A Nanobody Against CATRA-Associated Small Protein, Mutant by Mutant

The target is the CATRA-Associated Small Protein domain-containing protein from Lentzea, possibly a single domain of it, with this sequence: MVTIDPELVRDVAEKIQWFVDGRRTPNVWQRFDSALTAVGAAHGANDAAAMEQVLYELELLSRRVAEKQGQESAEEPPPKVRDRANELVHTLLPDDEQDE

The binder is a nanobody, numbered here straight along its chain, and it starts as: QVQLVETGGGLVQAGGSLRLSCAASGRTIRNYSIAWFRQAPGTEREFVALILFSGSTYYADSVKGRFVISRDNDKNMAYLQMNSLKSEDTAIYYCGATRSLSAYLNREEKNYDYWGQGTQVTVSS

Every structure and every verdict below is a prediction model's reading of the interface; nothing here was measured in a lab.

Q: Identify the impact of leucine in place of Tyr32 on the predicted binding strength of this binder. Tyr32 sits in CDR1, where it packs on the target's Asp95 and hydrogen-bonds to it.

A: Predicted binding strength decreases. The model doesn't settle on a pose it trusts for this mutant, so there are no new contacts to read. Leucine is greasy but has no aromatic ring, and losing that ring is a plausible reason for the drop. The parent sequence keeps Tyr32.

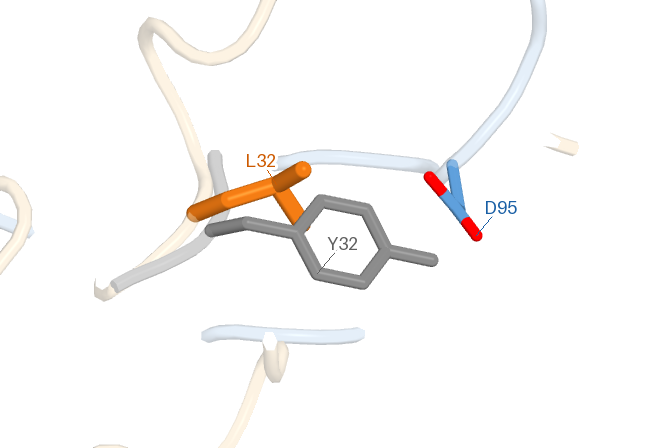
Leucine in place of the binder's Tyr32, near the target's Asp95; the old side chain is gray, the new one orange and the target's residues blue. Only one of the repeated predictions is pictured each time, with dashes for its possible hydrogen bonds; the text counts only contacts that most of the models share.

Q: how's predicted binding affected by tyrosine in place of Leu52 together with asparagine in place of Ser54? Both residues are in CDR2. Leu52 packs on the target's Gln17 and Asp21, while Ser54 hydrogen-bonds to Gln17 through both its backbone and its side chain.

A: Negatively, according to the model. Again no trustworthy pose emerges, so the contacts can't explain the result. Both new side chains are bulkier than the ones they replace, and crowding is one possibility, but the two mutations arrive together and neither can be blamed alone. The parent sequence is unchanged.

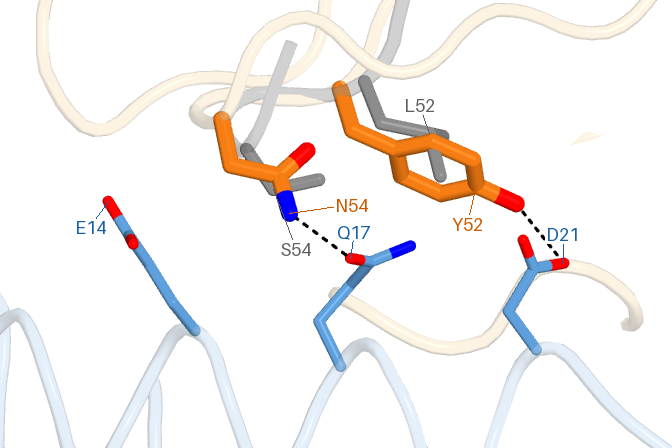
Tyrosine in place of Leu52 and asparagine in place of Ser54, beside the target's Glu14, Gln17 and Asp21.

Q: May I ask you to tell me whether the variant with valine in place of Asn31 is predicted to bind the target less or more avidly than the parent sequence? Asn31, in CDR1, hydrogen-bonds to the target's Arg10 and packs on its Leu93.

A: About equally avidly, by the model's estimate. Val31 still packs on Leu93 but gives up the hydrogen bond to Arg10, and Ser54 now packs on the target's Glu14. Valine is a hydrophobic side chain next to a hydrophobic leucine, which may make up for the lost polar contact. With no predicted gain, Asn31 stays.

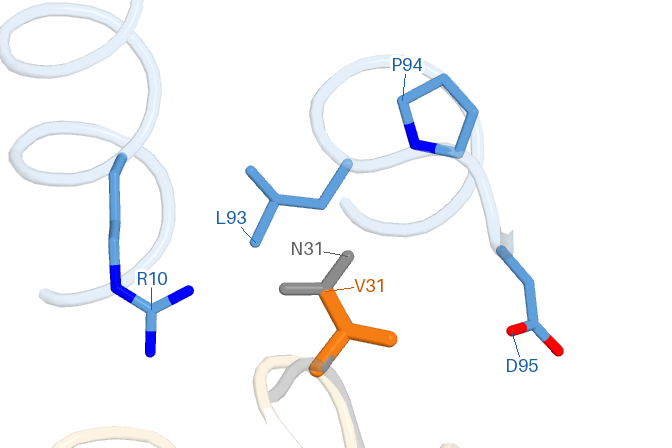
Valine in place of Asn31, with the target's Arg10, Leu93, Pro94 and Asp95.

Q: Could I trouble you to assess whether proline in place of Arg99, plus isoleucine in place of Ala103, turns this into a better or a worse binder on prediction? Both are in CDR3. Arg99 packs on the target's His90, hydrogen-bonds to the backbone of Leu93 and forms a salt bridge with Asp95. Ala103 only grazes Asp21.

A: A worse binder, the model predicts. It finds no pose it can stand behind, so the new contacts remain unknown. Proline carries no charge and can't replace arginine's salt bridge to an acidic residue, which likely hurts, though the change at Ala103 may contribute too. Neither mutation is carried forward.

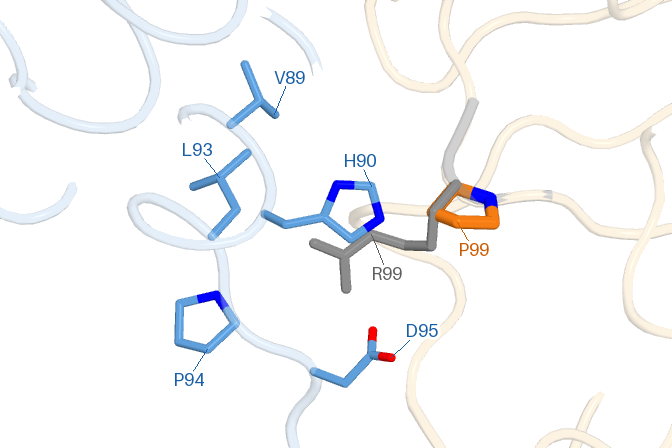
Proline in place of Arg99, laid onto the earlier design's pose, with the target's Val89, His90, Leu93, Pro94 and Asp95.

Q: quick q: does threonine in place of Gly26 make the binder bind the target better in the model's view? Gly26 is at the start of CDR1, and its only contact is a backbone-to-backbone hydrogen bond with the target's Gln98.

A: Yes, predicted binding goes up. Thr26 now hydrogen-bonds to the target's Asp99 and packs on it. Elsewhere, Ser33 gains a hydrogen bond to Gln17, while Arg27 no longer packs on Asp95 and Tyr104 no longer packs on Glu76. Glycine has no side chain to offer, and threonine's small polar one probably suits this acidic stretch. Thr26 joins the parent sequence.

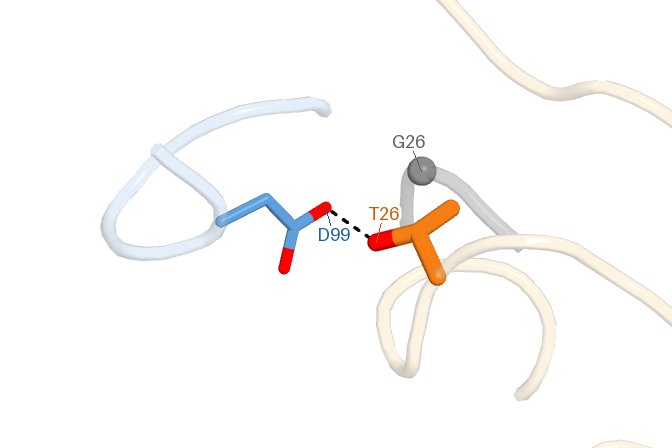
Threonine in place of Gly26 near the target's Asp99, with the old binder laid onto the new pose.

Q: Identify the impact of tyrosine in place of Leu52, combined with serine in place of Thr98, on predicted binding strength. Leu52 packs on the target's Gln17 and Asp21 as before. Thr98, at the base of CDR3, has no steady contact with the target.

A: Predicted binding strength is essentially unaffected. Tyr52 packs on the same two residues and adds a hydrogen bond to Asp21, and Asn31 gains one to the backbone of Pro94. Against that, Ser33, Phe53 and Ser54 each lose a hydrogen bond to Gln17. Gains and losses may simply cancel. Leu52 and Thr98 both stay.

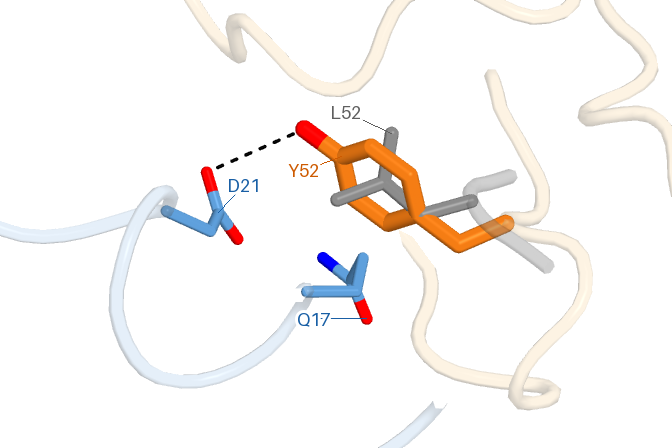
Tyrosine in place of Leu52, beside the target's Gln17 and Asp21.

Q: how's predicted binding affected by leucine in place of Phe53? This CDR2 residue packs on the target's Ala13, Glu14, Gln17, Val89 and Leu93, and its backbone hydrogen-bonds to Gln17.

A: Very negatively, by prediction; this is a large drop. The model has no reliable pose for the mutant. Leucine is also hydrophobic, but it is smaller and lacks the flat aromatic ring, so it probably can't cover as many neighbors at once. Phe53 stays in the parent sequence.

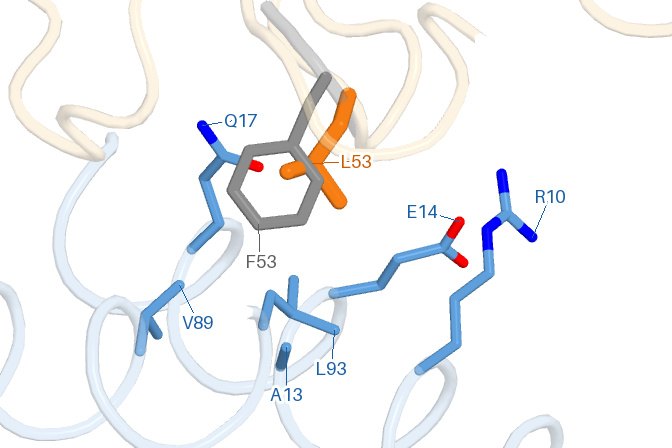
Leucine in place of Phe53, with the target's Arg10, Ala13, Glu14, Gln17, Val89 and Leu93.

Q: May I ask you to tell me whether the variant with glutamine in place of Ser100 is predicted to bind the target less or more avidly than the parent sequence? Ser100 is in CDR3 and only brushes the target's Gln17 and Asn86.

A: Far more avidly, the model predicts. Gln100 forms a hydrogen bond to Asn86. Its longer side chain ends in a polar amide, which likely lets it engage a polar residue that the short serine could only skim. One new contact is a thin explanation for so large a predicted gain, though. Gln100 joins Thr26 in the parent sequence.

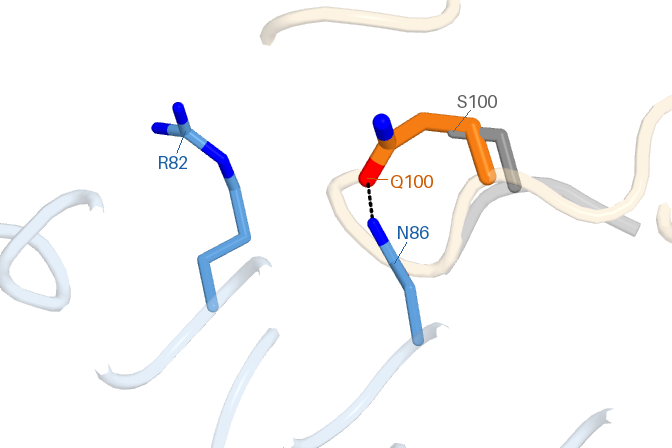
Glutamine in place of Ser100, near the target's Arg82 and Asn86.

Q: Could I trouble you to assess whether glutamine in place of Leu52, together with isoleucine in place of Leu101, turns this into a better or a worse binder on prediction? Leu52 packs on the target's Gln17 and Asp21. Leu101, in CDR3, packs on Gln17, Val20, Ala85, Asn86 and Val89, and its backbone hydrogen-bonds to Asn86.

A: A better binder, says the model. Gln52 packs on Gln17 and hydrogen-bonds to Asp21. Ile101 keeps most of leucine's packing, and its backbone now hydrogen-bonds to both Gln17 and Asn86. Ser102 also packs on Arg82, and the backbones of Phe53 and Ala103 reach Arg10 and Asp21, while Gln100 loses its hydrogen bond to Asn86. A polar side chain facing Asp21 may help, but the pair can't be separated. Both mutations are carried forward.

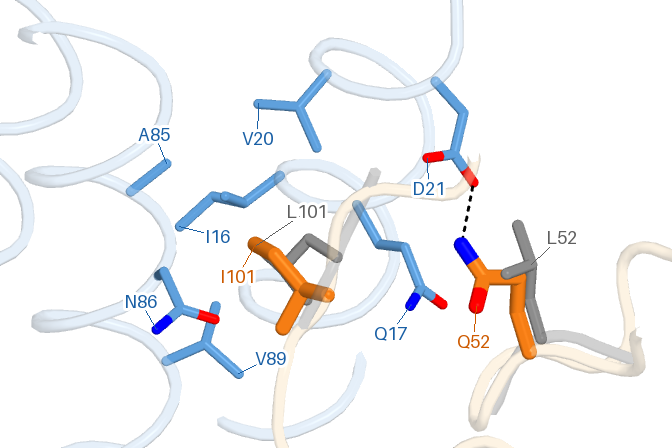
Glutamine in place of Leu52 and isoleucine in place of Leu101, among the target's Ile16, Gln17, Val20, Asp21, Ala85, Asn86 and Val89.

Q: quick q: does isoleucine in place of Thr28 make the binder bind the target better in the model's view? Thr28, in CDR1, hydrogen-bonds to the backbone of the target's Asp95 and packs on Asp96 and Glu97.

A: No, predicted binding stays about the same. Ile28 packs on Asp95 but can't form a side-chain hydrogen bond, and Tyr104 picks up one to the backbone of Asp21. The threonine's polar contact seems to be worth little by itself, or else the new one offsets it. Thr28 stays.

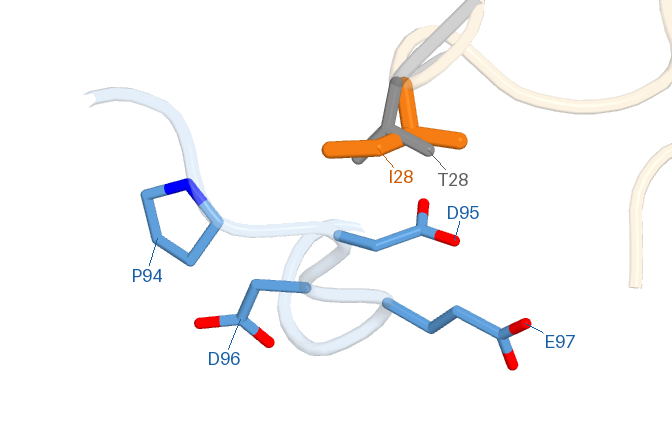
Isoleucine in place of Thr28, near the target's Pro94, Asp95, Asp96 and Glu97.

Q: Identify the impact of glycine in place of Asn31, along with leucine in place of Phe53, on predicted binding strength. Asn31 hydrogen-bonds to the target's Arg10 and to the backbone of Pro94, and packs on Leu93. Phe53 packs on Ala13, Glu14, Gln17, Val89 and Leu93, with a backbone hydrogen bond to Arg10.

A: Predicted binding strength decreases sharply. Gly31 has no steady contact with the target, and Leu53 keeps only Gln17, by packing and a backbone hydrogen bond. The shrunken contact at position 53 is a likely cause, since leucine there also brings a large predicted loss without any change at Asn31. What glycine adds to the damage is unclear. Both original residues stay.

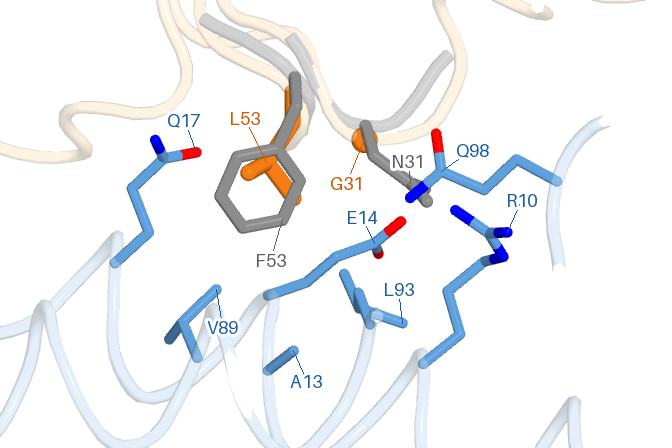
Glycine in place of Asn31 and leucine in place of Phe53, with the target's Arg10, Ala13, Glu14, Gln17, Val89, Leu93 and Gln98.

Q: how's predicted binding affected by tyrosine in place of Ile101? Ile101 packs on the target's Val20, Ala85, Asn86 and Val89, and its backbone hydrogen-bonds to Gln17 and Asn86.

A: Very negatively, in the model's estimate. Tyr101 packs on Asn86, Val89 and His90 but loses Val20 and Ala85, along with the backbone hydrogen bond to Gln17. Tyrosine is larger and carries a polar hydroxyl, so it probably fits poorly where a compact aliphatic side chain sits among small hydrophobic neighbors. Ile101 stays.

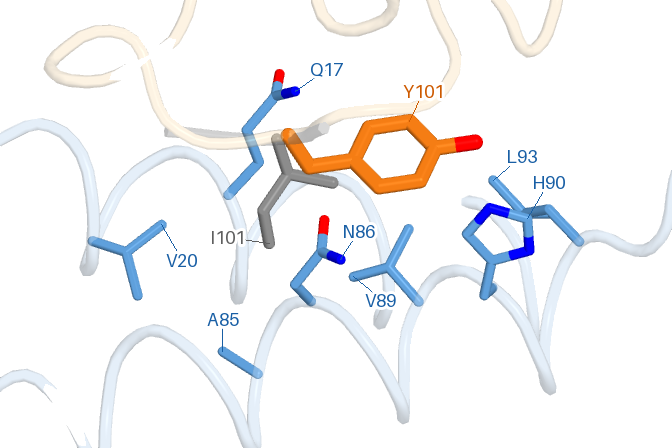
Tyrosine in place of Ile101, with the target's Gln17, Val20, Ala85, Asn86, Val89, His90 and Leu93.

Q: May I ask you to tell me whether the variant with serine in place of Arg30 and glutamate in place of Tyr104 is predicted to bind the target less or more avidly than the parent sequence? Arg30, in CDR1, hydrogen-bonds to the target's Arg10 through its backbone, with two like charges close together. Tyr104, in CDR3, packs on Asp21, Glu76 and Pro77.

A: About equally avidly, on prediction. Ser30 keeps the backbone hydrogen bond, while Glu104 has no steady contact. Tyr58 also loses its hydrogen bond to Asp21, and Ala103 no longer packs there. Relief from the like charges at Arg10 may offset the loss of tyrosine's packing, but the pair hides each mutation's share. Arg30 and Tyr104 stay.

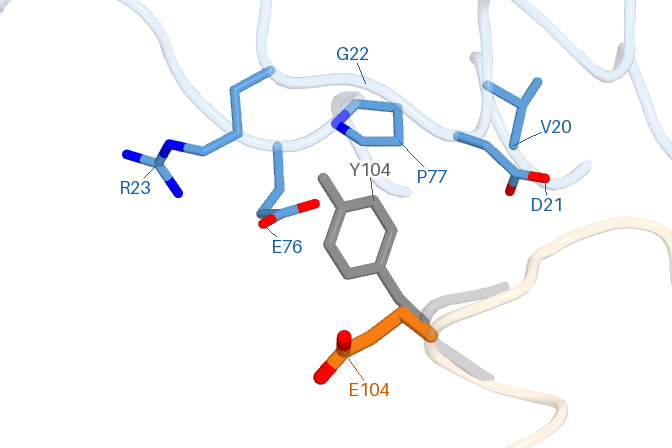
Glutamate in place of Tyr104, near the target's Val20, Asp21, Gly22, Arg23, Glu76 and Pro77.

Q: Could I trouble you to assess whether phenylalanine in place of Gln52, plus leucine in place of Ile101, turns this into a better or a worse binder on prediction? Gln52 packs on the target's Gln17 and hydrogen-bonds to Asp21. Ile101 packs on Val20, Ala85, Asn86 and Val89, with backbone hydrogen bonds to Gln17 and Asn86.

A: A worse binder, the model predicts. Phe52 packs on Gln17 and Asp21 but can't hydrogen-bond through its side chain. Leu101 packs well, yet its backbone keeps only the bond to Gln17. Gln100 regains its hydrogen bond to Asn86, while contacts from Ser54, Ser102 and Ala103 fall away. Trading a polar side chain for a greasy one beside Asp21 may be part of the cost, but the two mutations can't be untangled. Gln52 and Ile101 stay.

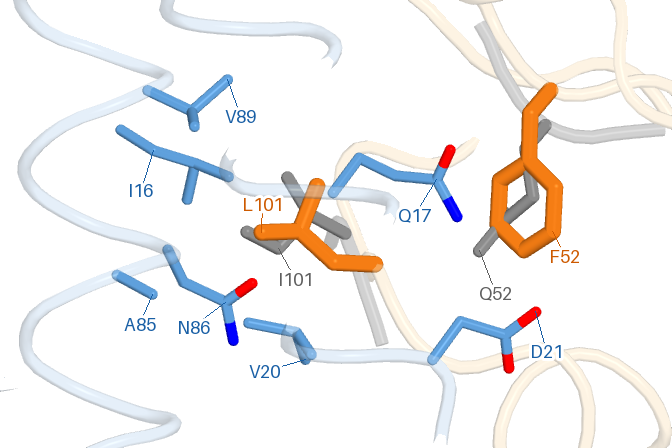
Phenylalanine in place of Gln52 and leucine in place of Ile101, among the target's Ile16, Gln17, Val20, Asp21, Ala85, Asn86 and Val89.

Q: quick q: does phenylalanine in place of both Tyr32 and Tyr58 make the binder bind the target better in the model's view? Tyr32 hydrogen-bonds to the target's Asp95. Tyr58, in CDR2, packs on Asp21 and hydrogen-bonds to it.

A: No, predicted binding stays about the same. Phe32 has no steady contact, and Phe58 still packs on Asp21 without the hydrogen bond. Arg27 forms a salt bridge with Asp95, which may compensate for the lost hydroxyls. Both tyrosines stay.

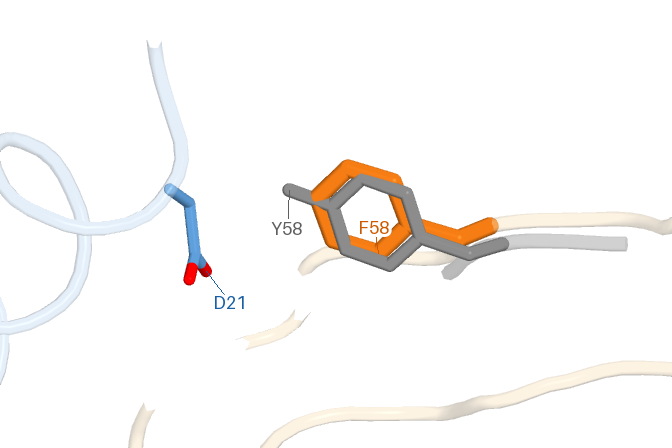
Phenylalanine in place of Tyr58, beside the target's Asp21.

Q: Identify the impact of valine in place of Phe53 on predicted binding strength. Phe53 packs on the target's Ala13, Glu14, Gln17, Val89 and Leu93, and its backbone hydrogen-bonds to Arg10.

A: Predicted binding strength decreases, and by a wide margin. Val53 retains only a backbone hydrogen bond, now to Gln17, and all of the packing is gone. A new salt bridge between Arg27 and Asp95 doesn't rescue it. Valine is probably just too small to fill the space the aromatic ring occupies. Phe53 stays.

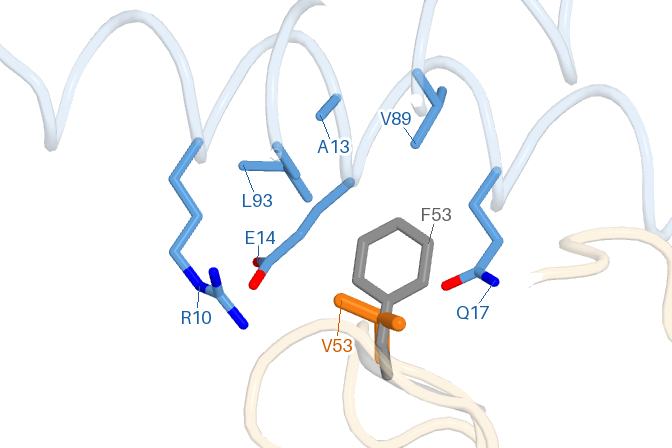
Valine in place of Phe53, with the target's Arg10, Ala13, Glu14, Gln17, Val89 and Leu93.

The overall best design therefore carries four mutations, Thr26, Gln52, Gln100 and Ile101, and is predicted to bind far better than the starting nanobody: QVQLVETGGGLVQAGGSLRLSCAASTRTIRNYSIAWFRQAPGTEREFVALIQFSGSTYYADSVKGRFVISRDNDKNMAYLQMNSLKSEDTAIYYCGATRQISAYLNREEKNYDYWGQGTQVTVSS

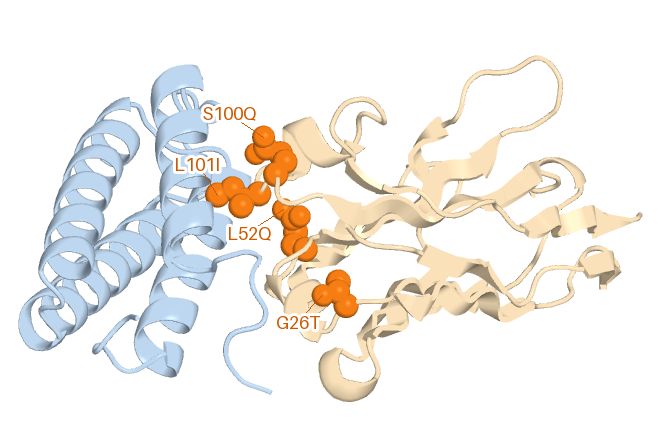
The whole complex, with the target in pale blue, the binder in pale orange and the side chains that differ from the start as orange spheres.

So what does this target want from a binder? The predictions favor, above all, a large aromatic side chain at position 53, set against the target's Ala13, Val89 and Leu93. Leucine and valine each bring a large predicted loss there, so being hydrophobic isn't enough. Position 101 favors a compact aliphatic residue near Val20, Ala85 and Val89. Isoleucine and leucine both pack there, and tyrosine is strongly disfavored.

Around that core, polar reach seems to pay. Glutamine at position 100 brings a large predicted gain by itself, although its hydrogen bond to Asn86 comes and goes between models. At position 52, glutamine beside Asp21 appears in the best design, while phenylalanine appears in a worse one; each came with a change at position 101, so that lesson is tentative. Tyrosine at 52 gives mixed results, also in paired mutants.

The target's acidic stretch, from Asp95 onward, seems to welcome polar or positively charged partners. Threonine at position 26 is predicted to help, though its contact with Asp99 is not among those of the final model. Arg99 looks worth keeping, with the caveat that its replacement by proline was tested alongside another change. At position 32, leucine is disfavored while phenylalanine is tolerated in a paired mutant, which hints that the ring matters more than the hydroxyl.

Other spots look forgiving: valine at 31 and isoleucine at 28 change little, as do the paired changes at 30 and 104. The predictions favor leaving the core at 53 and 101 intact and looking for gains in the polar contacts around it.